The target is a glutaredoxin domain-containing protein from Sorghum bicolor.

Target sequence: MDRMAKLASERAVVVFTASNCSMGDVVASLLNSLGVNAAVHDLDRDPRGQEMERELASRLGAGAGGRGSPAVPAVFVGGHLVGGTSRVMALHLAGELVPMLKSAGALWL

Starting nanobody, numbered sequentially along the chain: EVQLVESGGGLVQAGGSLRLFCAASGFTVSDYDVAWLRQAPGKRREWVALIDTGGDAHYADSVKDRFTISRDNAKNTVSLQMNSLKPEDTAIYFCARDDYSGRSLWGQGTQVTVSS

Modelled complex:
Amino acid sequence: MDRMAKLASERAVVVFTASNCSMGDVVASLLNSLGVNAAVHDLDRDPRGQEMERELASRLGAGAGGRGSPAVPAVFVGGHLVGGTSRVMALHLAGELVPMLKSAGALWL
Amino acid sequence: EVQLVESGGGLVQAGGSLRLFCAASGFTVSDYDVAWLRQAPGKRREWVALIDTGGDAHYADSVKDRFTISRDNAKNTVSLQMNSLKPEDTAIYFCARDDYSGRSLWGQGTQVTVSS
């Protein structure tokens, strides 16, 4: 199991981010406000961070166009990549984020 | 030479209102998601509001219904209208956008102080 898959599976919700990543702060703050204790992993502080960043860019870029998608933030729920900031915000606006978090055991009730 | 500059901060009494501005230079503000974040002394930086490229606004629960984020494409600015201010809203307010490398462009911040 590679390092990213191992880290993504260690908690119900894992956020991969970078130092001074504003959208990482947005996503982490949103999750915290919903009562989710997400594990936040800063790629700039990881010796394999560049490798993971390239992998995330590849996975997120499969659906992206234009000027290249940022690799972070990347949100995993139940060990599965959900997406970046825009996807998480869209799920929350649609009322789908909280049920997903509950299904993964990140929330009670 | 891309830049964000915040302005409009100041001292205001509780219950009052203030409008912050985030001026973008060197890029078109509507091409990016833009967020307001704030940091109070001794606390972690927290998200306040976001306006996406489609113009949809999102808010932290603590400011919902009191703050309004908006964008003026003609002036290339994002603004934050803050109503019903509380002492807990005292912080340095930053605007930020992501760049395409995953690094963020941040302004220098503007101080908002809400007295009781």

Nothing here is measured in a lab: every structure and every outcome is a computed prediction.

Round 1 changes the binder's leucine 50 to isoleucine in CDR2, with aspartate 99 to phenylalanine and serine 104 to proline in CDR3. Leu50 rests on target Met23 and Val26, Asp99 grazes target Pro70, and Ser104 hydrogen-bonds to target Asn20 and Ser22. The variant is predicted to bind far worse. No reliable pose emerges. Proline lacks both a hydroxyl and a backbone NH, but any of the edits could be responsible.

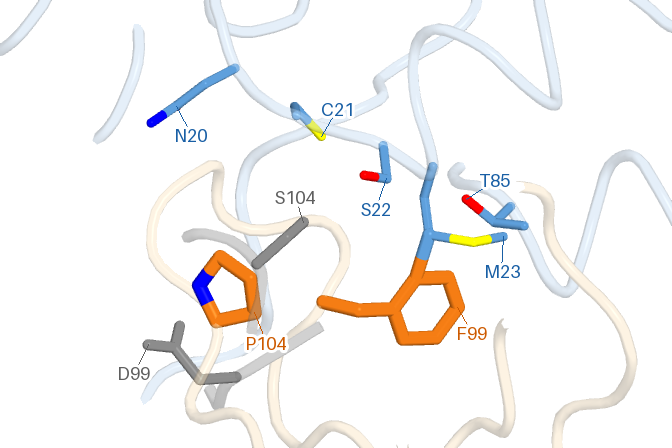
Serine 104 to proline and aspartate 99 to phenylalanine near target Asn20, Ser22 and Met23, with old side chains gray, new ones orange and target residues blue. These views use one predicted model apiece and draw its polar contacts as dashes; a bond that most other predictions lack is treated as absent in the text.

Round 2 tries aspartate 99 to phenylalanine alone, at the edge of target Pro70. The estimate is a large loss of binding. Again the binder cannot be placed with confidence, so this edit suffices to disrupt the modelled complex, perhaps because the loop has no room for a ring here.

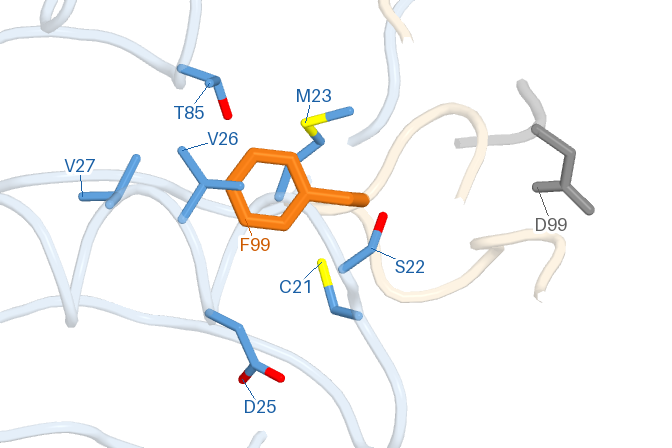
Aspartate 99 to phenylalanine, laid onto the earlier pose, near target Ser22, Met23 and Val26.

Round 3 combines histidine 58 to methionine in CDR2 with aspartate 98 to valine and serine 101 to threonine in CDR3. His58 lies against target Met89 and Leu93, Asp98 hydrogen-bonds to target Ser22 and touches Met23, and Ser101 brushes target Glu53. With these in place, the binder is expected to bind much more weakly. There is no trustworthy pose, so contacts cannot explain the loss.

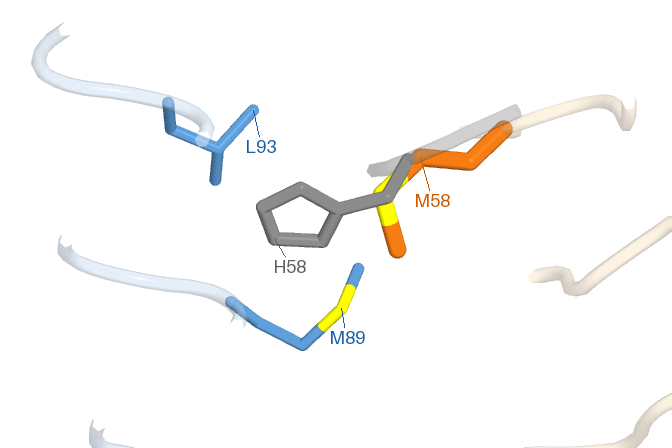
Histidine 58 to methionine beside target Met89 and Leu93.

Round 4 makes aspartate 98 to threonine, glycine 102 to proline and serine 104 to asparagine. Asp98 and Ser104 both hydrogen-bond to target Ser22, while Gly102 skims target Cys21, Pro70 and Val72. By the prediction, this set likely diminishes binding sharply. The binder's position becomes uncertain, possibly through a stiffened CDR3 or disturbed hydrogen bonds.

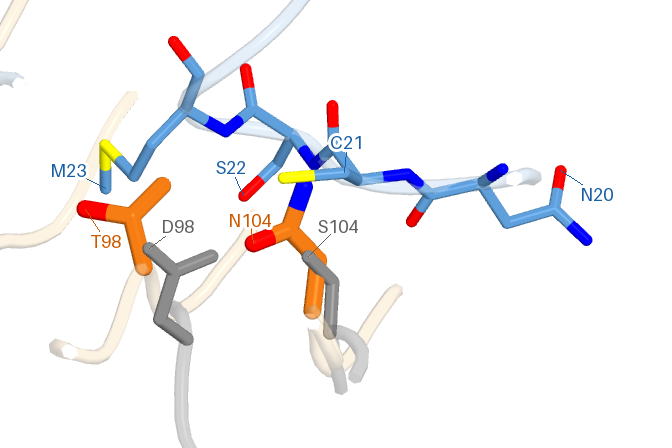
Serine 104 to asparagine and aspartate 98 to threonine, laid onto the earlier pose, by target Asn20 through Met23.

Round 5 changes tyrosine 100 to phenylalanine, removing the hydroxyl from a CDR3 ring that leans on target Arg67. The variant binds about equally in the prediction and is not kept. Phe100 only grazes target Gly68, Ser69 and Pro70, and binder Asp98 loses its hydrogen bond to target Ser22. Neither that bond nor the arginine contact seems essential.

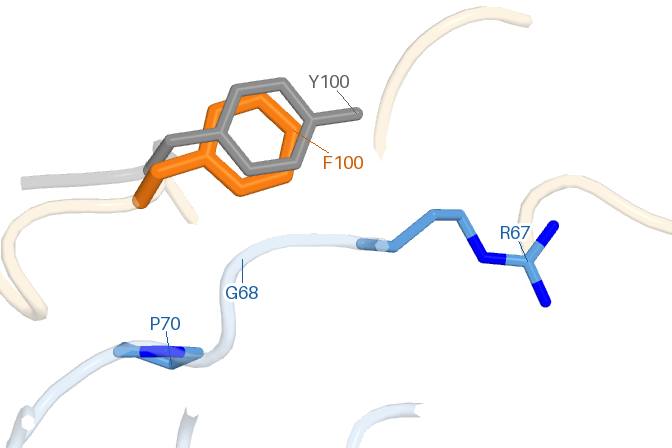
Tyrosine 100 to phenylalanine with target Arg67, Gly68 and Pro70.

Round 6 brings serine 101 to glycine, glycine 102 to histidine and serine 104 to phenylalanine. The first two positions touch the target lightly, whereas Ser104 bonds to target Asn20 and Ser22. Estimated binding falls steeply. No dependable pose remains, and either the added bulk or the missing hydroxyl at 104 could be the cause.

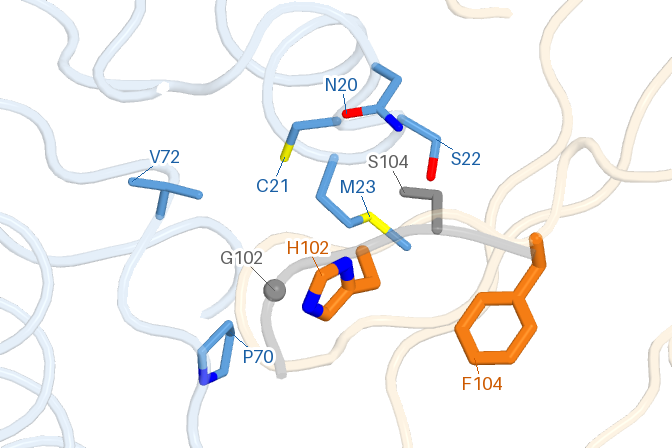
Serine 104 to phenylalanine and glycine 102 to histidine near target Asn20, Ser22, Pro70 and Val72.

Round 7 tests tyrosine 32 to arginine, arginine 97 to histidine and serine 104 to threonine. Tyr32 in CDR1 has no consistent partner, and Arg97 just reaches target Ser22, which binder Ser104 hydrogen-bonds. With these edits, expected binding is about the same, and the starting design remains the running best. Arg32 finds no steady contact, and His97 brushes target Met23. Thr104 keeps the serine's bonds and adds others to target Asn20, while binder Trp106 loses its own bond there. Threonine is probably tolerated because it retains a hydroxyl on a short side chain.

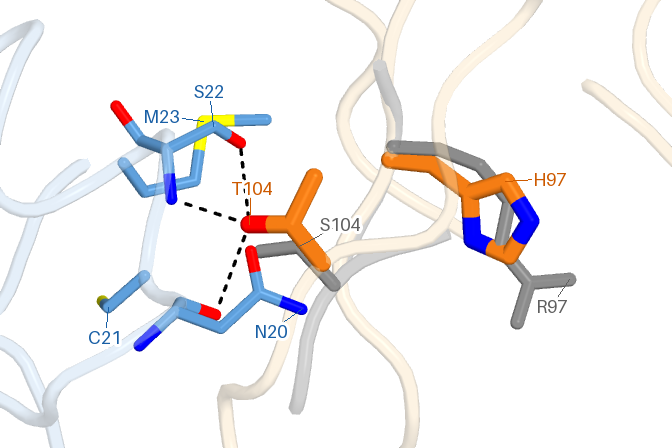
Serine 104 to threonine and arginine 97 to histidine beside target Asn20 through Met23.

Round 8 changes aspartate 98 to glycine, removing a side chain that hydrogen-bonds to target Ser22 and presses on Met23. The prediction says this likely enhances binding, and the variant becomes the running best. Gly98 hardly touches either residue, but binder Asp33 now meets target Met23, and binder Tyr100 meets target Pro70. Losing the side chain may let neighboring residues settle closer and spare the cost of burying a charge beside methionine. Valine and threonine, tried only in combinations, also remove the charge but would not free that space.

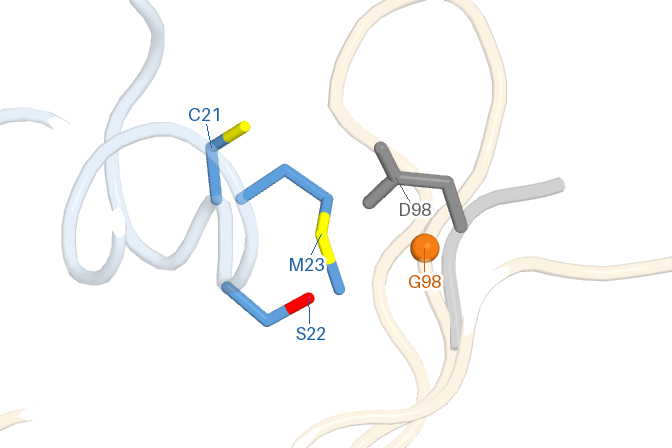
Aspartate 98 to glycine next to target Cys21, Ser22 and Met23.

Round 9, built on the Gly98 design, changes aspartate 33 to glutamate, where CDR1 contacts target Met23. The variant is predicted to bind about equally and is set aside. Glu33 keeps that contact and reaches target Ser86 with a hydrogen bond, which may do little more than replace a bond to water.

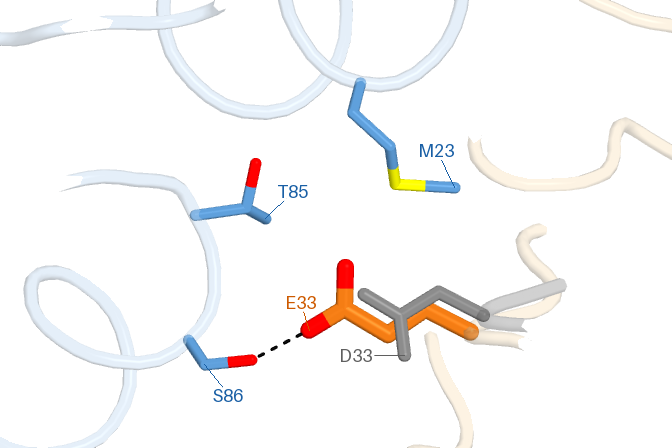
Aspartate 33 to glutamate with target Met23, Thr85 and Ser86.

Round 10 takes serine 101 to aspartate, at a position lightly touching target Glu53 and Val72. Estimated binding is essentially unchanged, so the running best stands. Asp101 has no stable partner, and binder Tyr100 loses its packing against target Pro70. The serine apparently contributes little that could be lost.

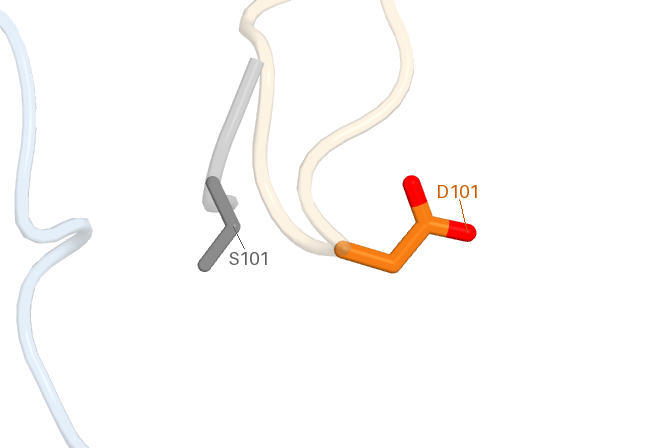
Serine 101 to aspartate, with the old binder laid onto the new pose and no target residue near enough to draw.

Round 11 joins aspartate 31 to alanine, serine 101 to glutamate and serine 104 to arginine. Asp31 in CDR1 forms a salt bridge with target Arg67, Ser101 grazes target Glu53, and Ser104 fits against target Asn20, Cys21 and Ser22. With all three in place, the binder is expected to bind far worse. No credible pose is found. The lost bridge, a carboxylate near target Glu53 and a long side chain at 104 are all possible causes.

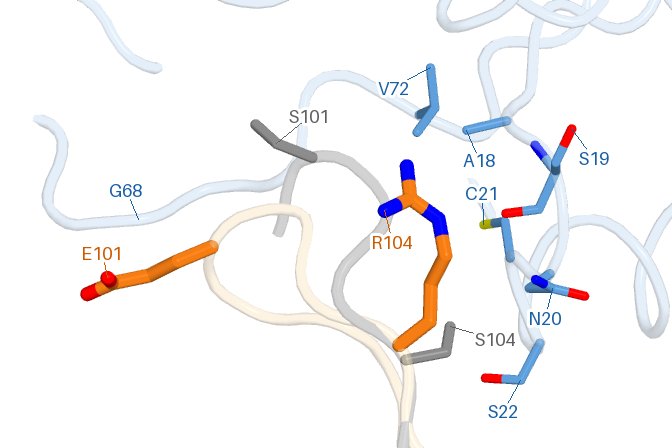
Serine 104 to arginine and serine 101 to glutamate near target Asn20, Cys21, Ser22 and Val72.

Round 12 makes aspartate 33 to alanine, serine 101 to glutamate and serine 104 to glutamine. Asp33 rests on target Met23, Ser101 skims target Glu53 and Val72, and Ser104 bonds to target Asn20 and Ser22. The prediction points to greatly diminished binding. The pose is unresolved. Another loss involving the hydroxyl at 104 suggests that it matters, though Glu101 is also shared with the previous round.

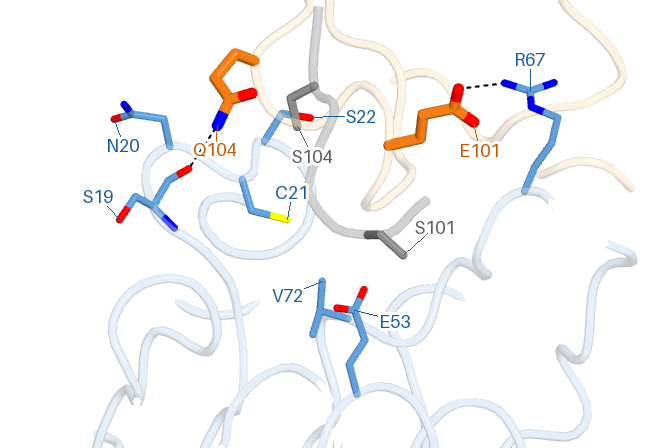
Serine 104 to glutamine and serine 101 to glutamate near target Asn20, Ser22, Glu53 and Arg67.

Round 13 tries aspartate 31 to serine, valine 34 to isoleucine and leucine 50 to alanine. Asp31 pairs with target Arg67, while Val34 brushes target Met23 and binder Leu50 sits against it. The variant binds far worse in the prediction. It has no reliable placement. Alanine may leave a gap beside the methionine, but that cannot be separated from the other edits.

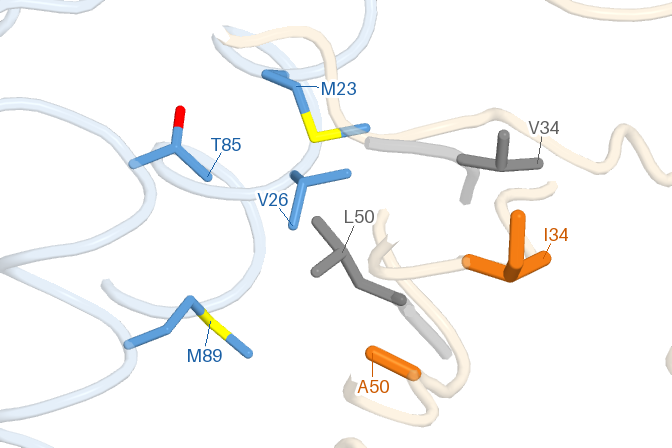
Leucine 50 to alanine and valine 34 to isoleucine with target Met23, Val26, Thr85 and Met89.

Round 14 changes alanine 96 to threonine at the base of CDR3, in faint contact with target Ser22 and Met23. The estimate shows no real change in binding, and the edit is dropped. Thr96 touches and hydrogen-bonds to target Ser22, but binder Arg45 loses its salt bridge to target Asp25, and binder Ser104 its packing against target Cys21. The gain and the losses may cancel.

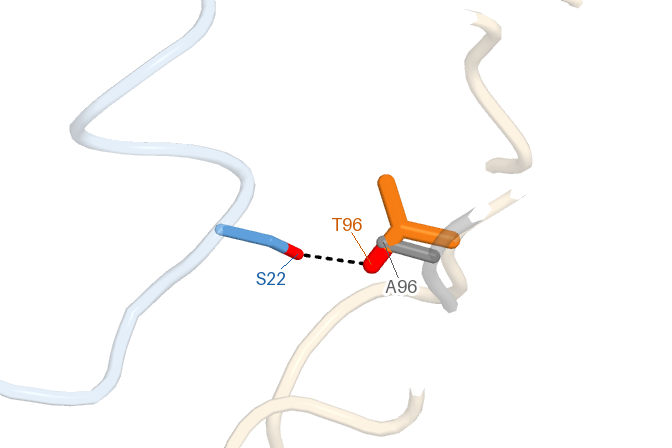
Alanine 96 to threonine beside target Ser22.

Round 15 combines aspartate 33 to methionine, histidine 58 to tyrosine and aspartate 99 to glycine. Asp33 contacts target Met23, His58 contacts target Met89, and Asp99 grazes target Pro70. With these in place, the binder is expected to bind better, and all three enter the running best. Met33 spans target Met23 and Thr85, Tyr58 covers target Met89 and Leu93, and Gly99 still only grazes target Pro70. Broader nonpolar packing is a plausible reason, although a more flexible, less acidic CDR3 could also contribute.

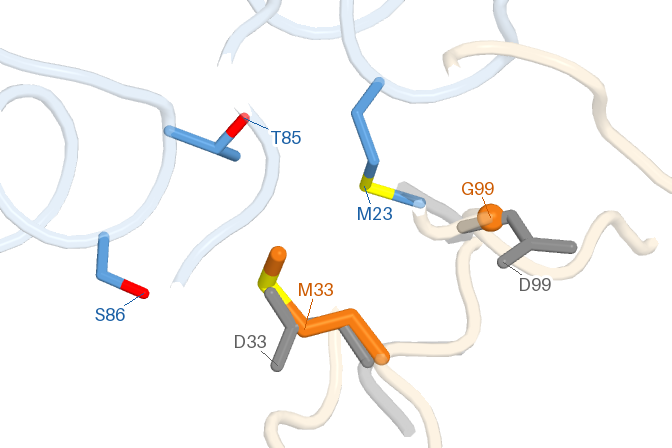
Aspartate 33 to methionine and aspartate 99 to glycine near target Met23, Thr85 and Ser86.

Round 16 makes tyrosine 100 to glycine, serine 101 to arginine and glycine 102 to serine. All three touch lightly in the running best: Tyr100 around target Pro70, Ser101 at target Glu53, and Gly102 around target Asn20 and Val72. By the prediction, the set likely enhances binding, and it is carried forward. Arg101 forms salt bridges with target Asp44 and Glu53, Gly100 skims target Pro70 and Val72, and Ser102 has no lasting contact. Charge pairing is the most visible explanation, though the flanking edits may help the loop present the arginine.

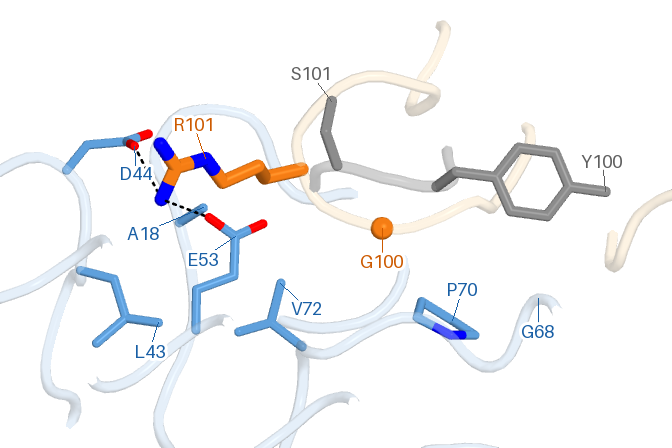
Serine 101 to arginine and tyrosine 100 to glycine with target Asp44, Glu53, Pro70 and Val72.

Round 17 tests methionine 33 to aspartate, tyrosine 58 to phenylalanine and arginine 101 to asparagine. Met33 lies across target Met23, Thr85 and Ser86, Tyr58 covers target Met89 and Leu93, and Arg101 bridges target Asp44 and Glu53. The variant is predicted to bind worse and is not kept. Asp33 retains only target Met23, Phe58 only target Met89, and Asn101 has no steady partner. Reduced packing and lost charge pairing may both count.

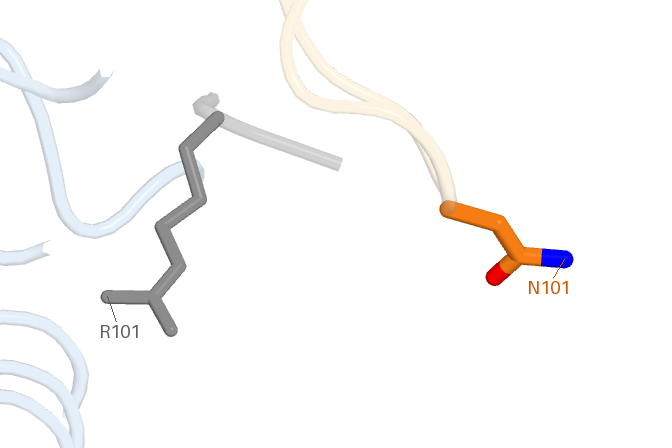
Arginine 101 to asparagine, with the old binder laid onto the new pose and no target residue within drawing range.

Round 18 changes methionine 33 to asparagine, tyrosine 58 to glutamine and serine 104 to lysine. Met33 and Tyr58 cover the target surface around Met23 and Met89, while Ser104 touches target Cys21 and hydrogen-bonds to Ser22. Estimated binding drops greatly. Asn33 hydrogen-bonds to target Ser86 and Gln58 to the backbone of target Met89, but Lys104 holds nothing consistently. Binder Leu50 shifts from target Met23 to Met89, and binder Trp106 loses its bond to target Asn20. The new polar bonds apparently cannot replace the lost packing and the serine's fit.

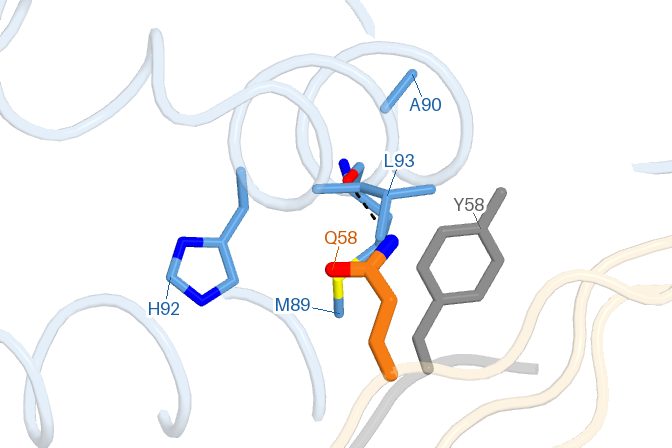
Tyrosine 58 to glutamine beside target Met89, Ala90, His92 and Leu93.

The overall best is the round 16 design, which carries Met33, Tyr58, Gly98, Gly99, Gly100, Arg101 and Ser102. It is predicted to bind far better than the start, with a confidently modelled interface.

Final sequence: EVQLVESGGGLVQAGGSLRLFCAASGFTVSDYMVAWLRQAPGKRREWVALIDTGGDAYYADSVKDRFTISRDNAKNTVSLQMNSLKPEDTAIYFCARGGGRSRSLWGQGTQVTVSS

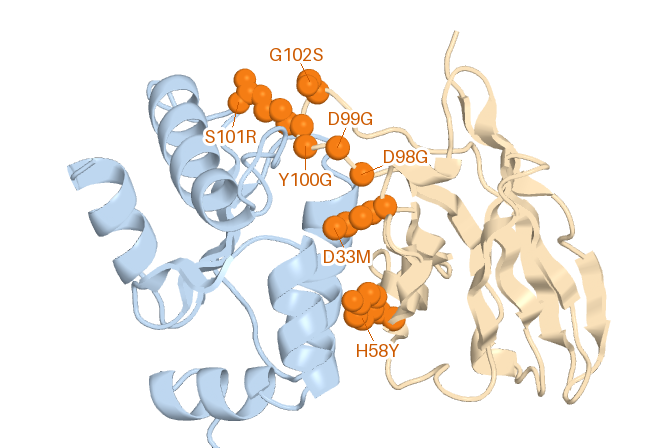
The whole final complex, with the target pale blue, the binder pale orange and side chains that differ from the start as orange spheres.

Against this target, the predictions favor nonpolar cover for the helical surface: binder Met33 and Leu50 on target Met23, binder Tyr58 on target Met89 and Leu93, and framework Trp47 on target Val26, Leu30 and Met89. They favor long, positive side chains opposite the acids, with framework Arg45 at target Asp25 and binder Arg101 at target Asp44 and Glu53. Around target Asn20 to Ser22, they favor a small hydroxyl residue at binder position 104, serine or threonine, alongside Trp106. The framework residues are never edited, so their roles rest on modelled contacts alone.

The predictions also favor minimal bulk at binder positions 98 and 99. Glycine at 98 is the only gain isolated by a single edit, and phenylalanine at 99 the only isolated loss. On the less direct evidence of combined edits, they disfavor proline or larger side chains without a hydroxyl at 104, replacing Leu50, and trading the packing at 33 and 58 for polar contacts. An extra hydrogen bond is not enough by itself to improve predicted binding.